# Shaping a minibinder against a tail assembly chaperone

One arginine stood out on our target, a tail assembly chaperone. It sat on a strand that paired with the binder, and three acidic binder residues gathered around it.

The target sequence: MMQFTQVDEDAYDVRVNLNTISRIGEAFDALVASGSADERDETLRNSFNGAYAKLTQPETEKVEESDSGLE

The starting minibinder, 86 residues long: SILARIKRLTEKSSFFLTLADGKDAEVRADSIKGELALLLLAKAKEVPSNPKSERKLERKIKRKLEEKIKNGKNFEFDPDEVEIDN

A model of the two together, with the target as the first chain:
Amino acid sequence: MMQFTQVDEDAYDVRVNLNTISRIGEAFDALVASGSADERDETLRNSFNGAYAKLTQPETEKVEESDSGLE
Amino acid sequence: SILARIKRLTEKSSFFLTLADGKDAEVRADSIKGELALLLLAKAKEVPSNPKSERKLERKIKRKLEEKIKNGKNFEFDPDEVEIDN
Repeated sequence: MMQFTQVDEDAYDVRVNLNTISRIGEAFDALVASGSADERDETLRNSFNGAYAKLTQPETEKVEESDSGLE
Repeated sequence: SILARIKRLTEKSSFFLTLADGKDAEVRADSIKGELALLLLAKAKEVPSNPKSERKLERKIKRKLEEKIKNGKNFEFDPDEVEIDN
């Protein structure tokens, strides 16, 4: 189930649940595995799989700060 | 393949993903092609790997998406409502 809300002439906010996020991530995984993906495709893959990971992992695997430059 | 069609749809689109309340995310798609791509991505694993089924699915989803957009500014689209022909 995907919920579309128009926010501008050509722009929609699409609300997606965990199941849908997972399915999108798997599709990008397949695209990358096929050898046809470019940097944009990999960025999108990481965004969706990263969202899934954050929504399903409360805090335990790794502490990561978005402002913190560790290296 | 359906993955190749998805890739072409995303080439001119921008997506902005933010986490939402509960276990949802919001994806801002700035074009109809981007919205179509999201719907196809949600179905991609279920589509048989043959060009006929892939093209039929894309055409059905695109037609239904365009109908929903014409009918209102807010709508729900369950991509699993679109039948995948064998």

Every structure and every verdict on binding here came from computation, and none from experiment.

The binder laid its second strand along target residues Tyr12 to Val16 and its third along target Met2 to Gln6, while its first strand and first two helices met the target's helices. Each variant made replacements in the running best, at first the starting design.

## The first two strands and their surroundings

We began with F15M and R28M. Binder Phe15 rested against target Leu44, while binder Arg28 touched target Val7 and formed a salt bridge with target Asp13. The variant scored far below the start, and no reliable complex emerged. Losing the ring, the charge pair or both may have been responsible.

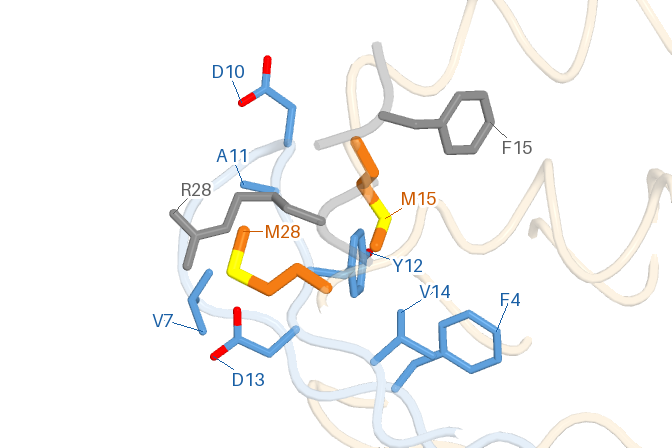
R28M and F15M, with old side chains gray, new ones orange and target residues, including Val7 and Asp13, blue. Only one of the repeated predictions is pictured each time, with dashes for its possible hydrogen bonds; the discussion ignores those that don't recur across predictions.

E26L changed a second-strand glutamate that lay against that arginine, target Arg15, and close to the like charge of target Asp13. It was predicted to strengthen binding and became the running best. Leucine kept the arginine contact, so it probably preserved packing while relieving repulsion.

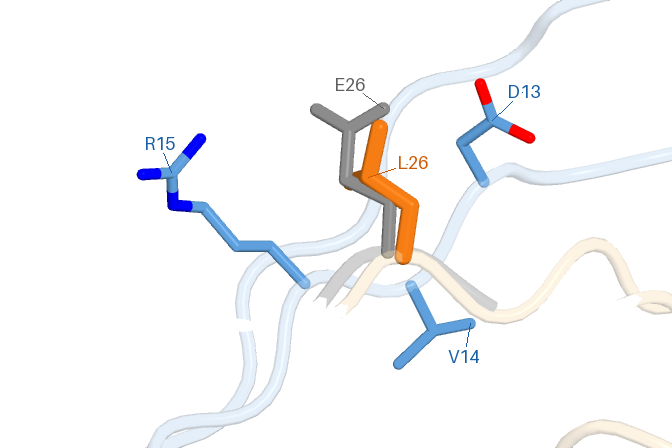
E26L beside target Asp13, Val14 and Arg15.

On the first strand, L19E replaced a leucine nestled against target Ala51, Lys54 and Leu55. This variant came out behind in the prediction. Glutamate found no steady partner, even with the lysine nearby, suggesting that this patch preferred a nonpolar side chain.

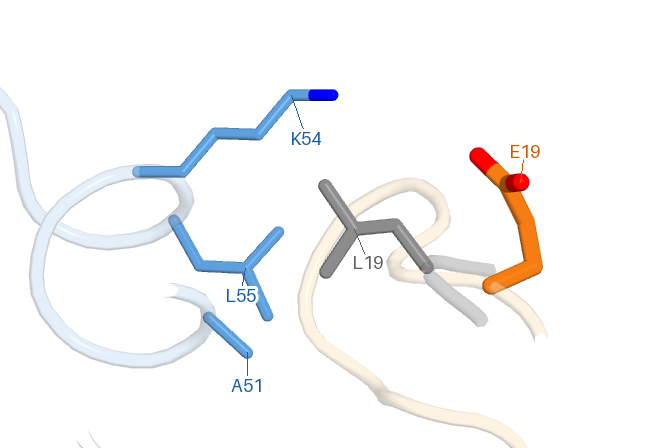
L19E with target Ala51, Lys54 and Leu55.

I32K altered a second-helix residue that had no steady target contact. It scored below the running best. Lysine made no such contact either, and the small shifts elsewhere offered no clear explanation.

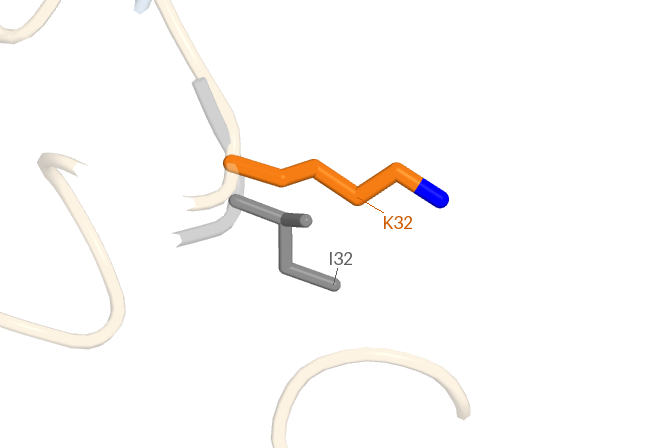
I32K, with no target residue close enough to draw.

Next came L26Y, R28P and F75W together. Binder Leu26 touched target Arg15, binder Arg28 met target Val7 and Asp13, and binder Phe75, on the third strand, lay against target Phe4 and Tyr12. The combination was predicted to impair binding severely, and the binder could not be placed with confidence. Proline lacks a backbone NH and might have distorted the strand, though no replacement was isolated.

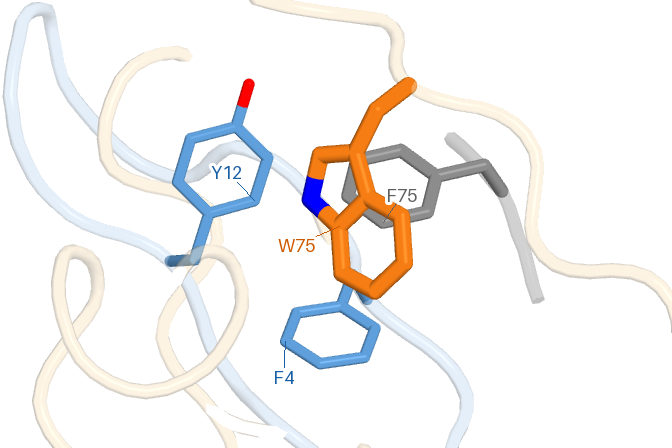
F75W laid onto the earlier design's pose, near target Phe4 and Tyr12.

## The second helix and the flanking strands

L41A shortened a second-helix leucine that contacted target Ile24, Ala27 and Phe28. The prediction was essentially unchanged, and the leucine stayed. Alanine reached only Ile24, but binder Thr10 now met target Phe28 and Leu44, perhaps compensating.

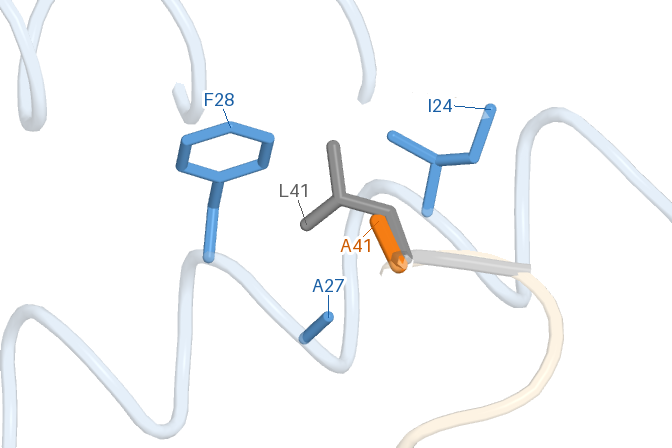
L41A facing target Ile24, Ala27 and Phe28.

L41M changed the same leucine, alongside K43Y, which removed a positive charge near target Arg23. The pair was predicted to weaken binding. Methionine kept all three of leucine's partners, tyrosine had no steady one, and the binder's first helix lost some contacts. Neither replacement could be blamed alone.

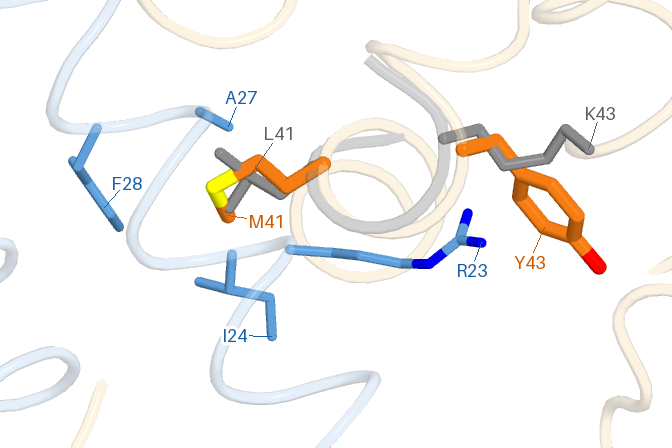
L41M and K43Y with target Arg23, Ile24, Ala27 and Phe28.

Another variant put L41W on that patch and added D30S, at a loop residue that only grazed target Asp10 and Ala11. It scored below the running best. Serine remained peripheral, while tryptophan extended the patch to target Leu31. Its bulk may have nudged the first helix, where binder Glu11 now approached the like charge of target Asp38.

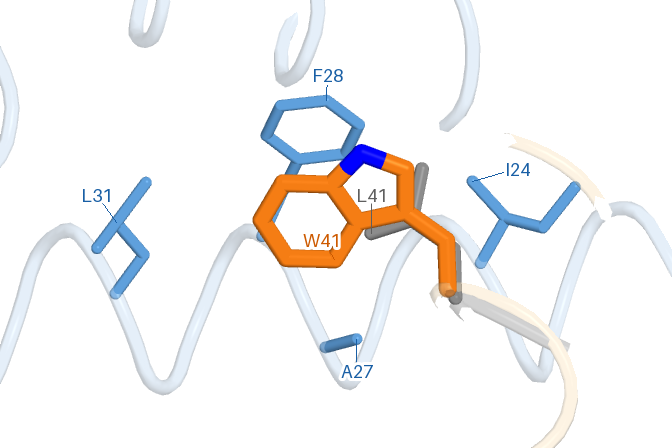
L41W among target Ile24, Ala27, Phe28 and Leu31.

On the strands, D21N accompanied F75Y. Binder Asp21 held target Arg15 through a salt bridge and a backbone hydrogen bond, and binder Phe75 sat against target Phe4 and Tyr12. This variant came out far behind in the prediction, without a trustworthy bound arrangement. Removing the charge or burying a hydroxyl could each have been costly.

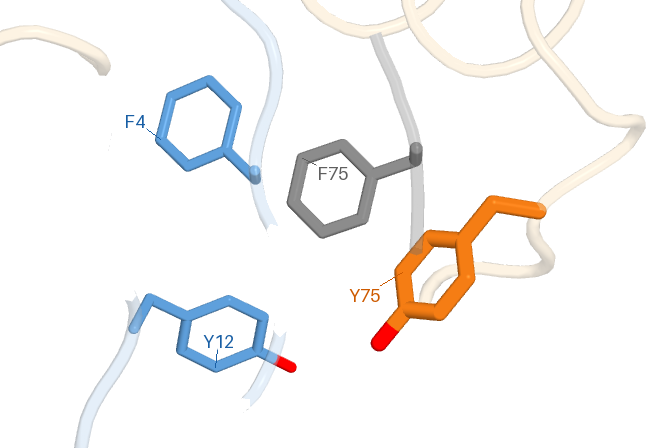
F75Y laid onto the earlier design's pose, beside target Phe4 and Tyr12.

L41H and K43H returned to the leucine on the target's nonpolar helical patch and the lysine near target Arg23. Binding was predicted to weaken greatly. Binder His41 retained leucine's partners, binder His43 had no steady contact, and binder Asp21 let go of target Arg15. A polar ring may have suited the patch poorly despite touching the same residues.

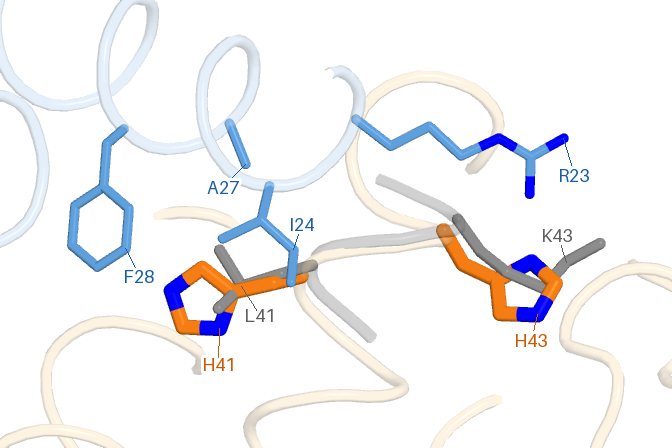
L41H and K43H near target Arg23, Ile24, Ala27 and Phe28.

## The target's amino terminus and the binder's loops

In the third helix, L65I changed a leucine that just brushed target Phe4. It scored far below the running best. Isoleucine had no steady target contact, and binder Asp78 lost its contact with target Met1. That hardly explained so large a drop; isoleucine's branching near the backbone might have disturbed the binder's own packing.

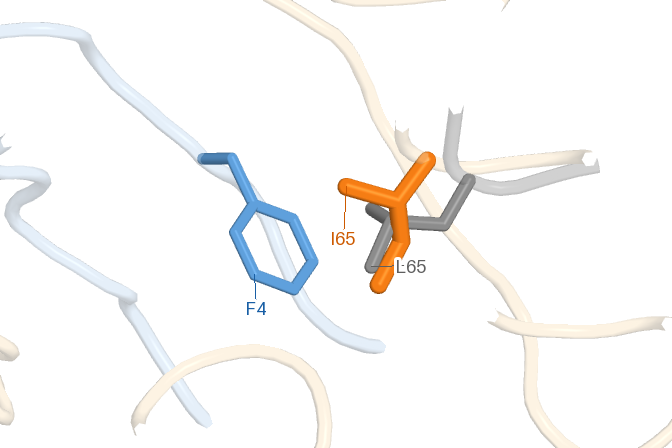
L65I with target Phe4.

K23L replaced a loop lysine that leaned on target Leu18 and hydrogen-bonded to the backbone of target Leu55. It was predicted to impair binding sharply, and no dependable complex was found. Leucine's side chain cannot donate that bond, so the lysine may have tethered this edge of the interface.

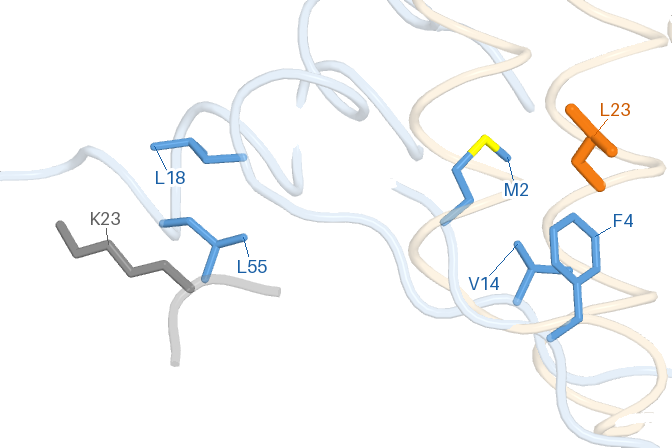
K23L laid onto the earlier design's pose, with target residues including Leu18 and Leu55.

L17I and E35L came together. Binder Leu17, on the first strand, touched target Phe48, and binder Glu35, on the second helix, lay against target Phe4 and Tyr12. The variant came out ahead in the prediction, and both replacements joined E26L in the running best. The new residues kept the same partners. Isoleucine generally suits strands, and leucine plausibly suited two aromatic rings better than a carboxylate did, but their contributions were not separated.

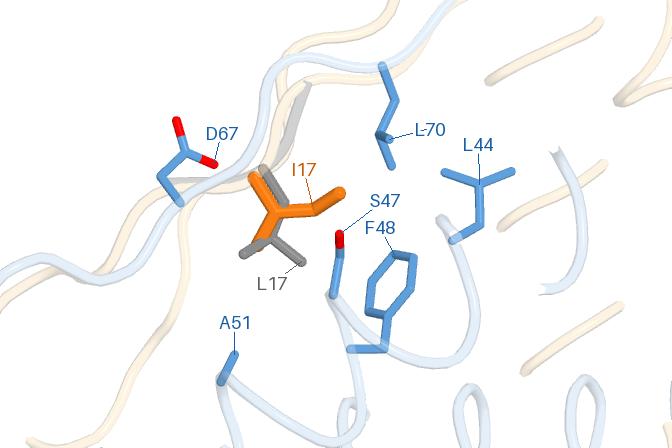
L17I with target residues including Leu44, Ser47, Phe48 and Ala51.

P79V replaced a loop proline resting on target Met2. It scored about level with the running best and was not kept. Valine only skimmed target Met2 and Arg23, while binder Ser31 and Ile69 regained contacts lost in the previous step, possibly balancing the change.

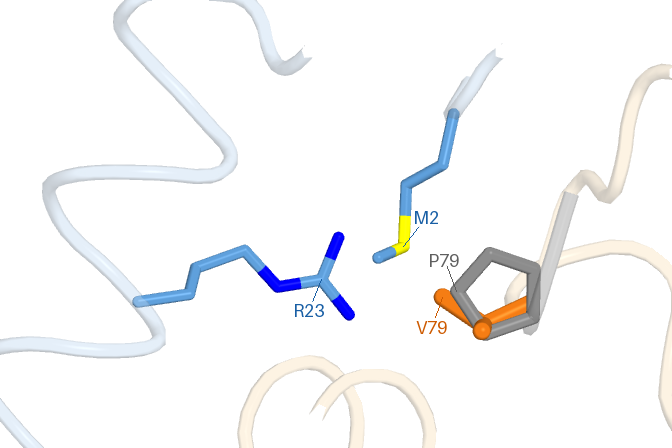
P79V near target Met2 and Arg23.

## The paired strands and the first helix

D24N was then paired with F75W. Binder Asp24 touched target Arg15 and Val16 and formed a salt bridge with the arginine; binder Phe75 met target Phe4 through both backbone and side chain. The pair scored below the running best. Both new residues kept their packing, but the salt bridge disappeared, as did binder Asp78's contact with target Met1. The larger ring may have crowded its site, although this variant could not settle that.

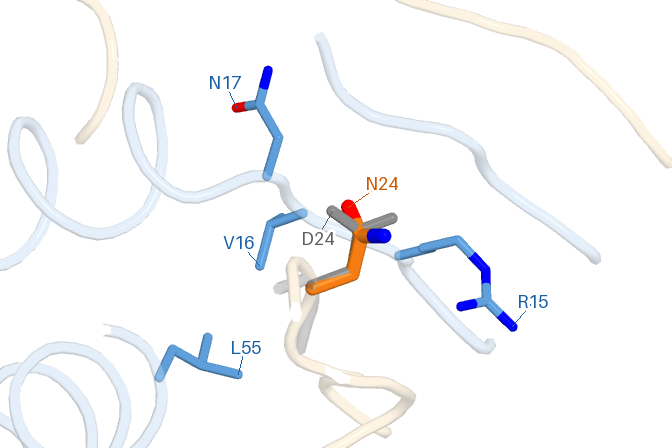
D24N with target Arg15, Val16, Asn17 and Leu55.

Another variant combined A4L, D24N and P79V. Binder Ala4, in the first helix, had no steady partner, binder Asp24 paired with target Arg15, and binder Pro79 touched target Met2. Together they were predicted to improve binding, and all three were carried forward. Binder Leu4 grazed target Ser36 and binder Val79 made only glancing contacts, while binder Asn24 traded its salt bridge for packing on target Asn17 and a hydrogen bond to that residue's backbone. This bond, absent when D24N accompanied F75W, may have helped, but the credit belonged to the combination.

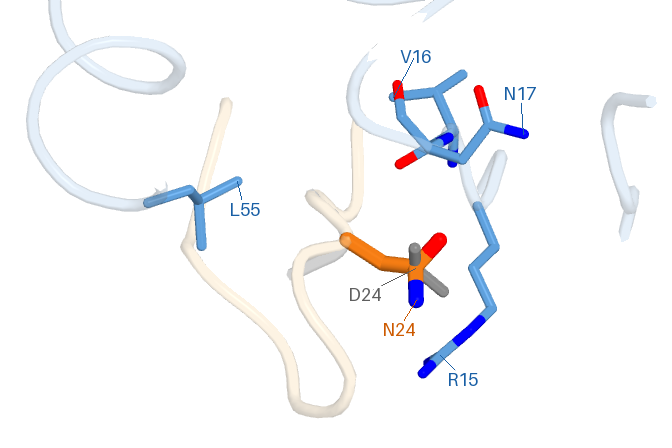
D24N beside target Arg15, Val16, Asn17 and Leu55.

F15T, A25G and A29E followed. Binder Phe15 contacted target Leu44, while binder Ala25 and Ala29 made backbone hydrogen bonds with target Val16 and Tyr12, respectively; Ala25 also touched target Ile21. In the prediction, this variant fell far behind. Those backbone bonds and the Leu44 contact survived, but glycine no longer reached Ile21. Thinner packing and a more flexible strand were plausible contributors.

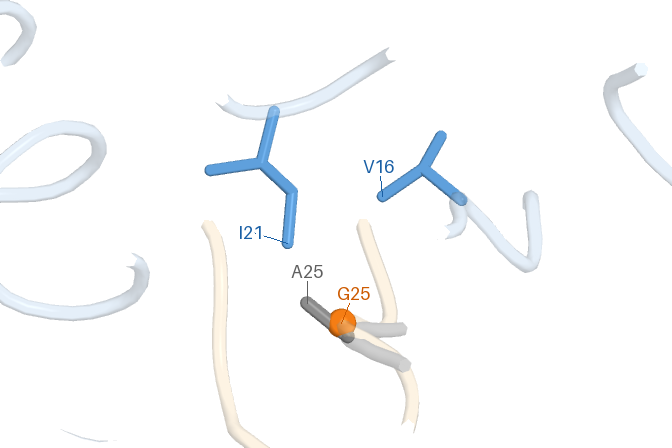
A25G with target Val16 and Ile21.

L3Y, S14E and E76L spanned the interface. Binder Leu3 lay on target Ala30 and Leu31, binder Ser14 brushed target Arg40, and binder Glu76 met target Met1 and Gln3. The variant scored far below the running best. All three kept their partners, and tyrosine added target Ala27. Elsewhere, binder Asp21 and Asn24 lost hydrogen bonds to target Arg15 and Asn17, though the contacts did not reveal which replacement was responsible.

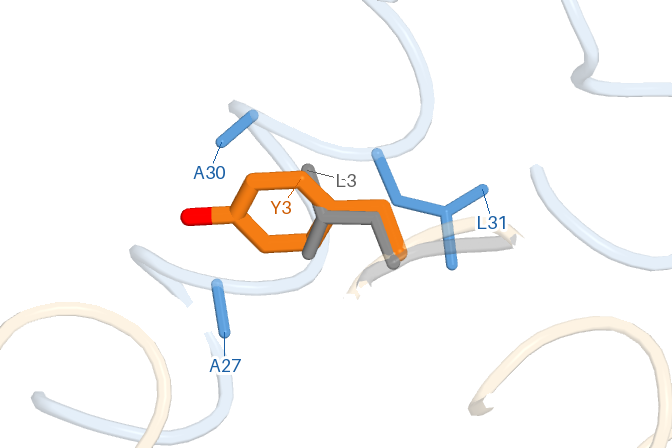
L3Y against target Ala27, Ala30 and Leu31.

## The whole interface

The overall best carried A4L, L17I, D24N, E26L, E35L and P79V. It scored far above the start, with a confidently predicted interface.

Its sequence: SILLRIKRLTEKSSFFITLADGKNALVRADSIKGLLALLLLAKAKEVPSNPKSERKLERKIKRKLEEKIKNGKNFEFDVDEVEIDN

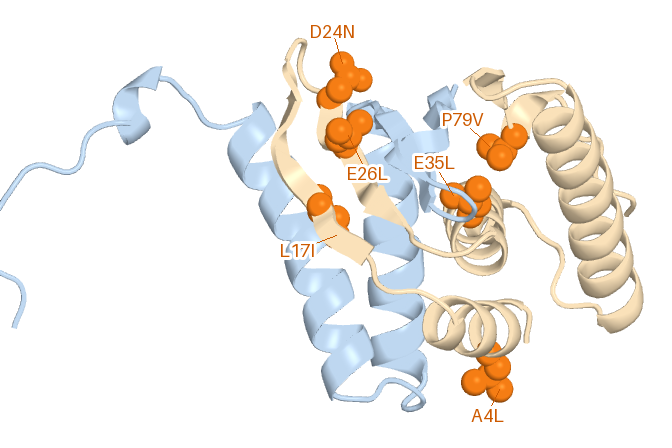
The final complex, with the target pale blue, the binder pale orange and side chains that differ from the start as orange spheres.

So what did this target want? The predictions favored a binder that paired backbones with it through binder positions 25, 27 and 29 on one strand and 73, 75 and 77 along another. Around that framework, they favored nonpolar side chains: binder Leu19 on target Ala51 and Leu55, binder Leu26 beside target Asp13 and Arg15, and, as a pair, binder Ile17 and Leu35 against the target's aromatic rings. Binder position 41 accepted leucine or alanine, whereas variants carrying methionine, tryptophan or histidine there fell behind.

The favored polar contacts joined binder Asp21 to target Arg15, binder Arg28 to target Asp13 and, in the right combination, binder Asn24 to target Asn17. Binder Lys23, Ile32 and Leu65 were best left alone, even though the latter two scarcely met the target. The predictions argued against glutamate at binder positions 19 and 26. More tentatively, because these came with other replacements, they argued against shrinking binder Phe15, enlarging binder Phe75, or putting proline or glycine into the second strand.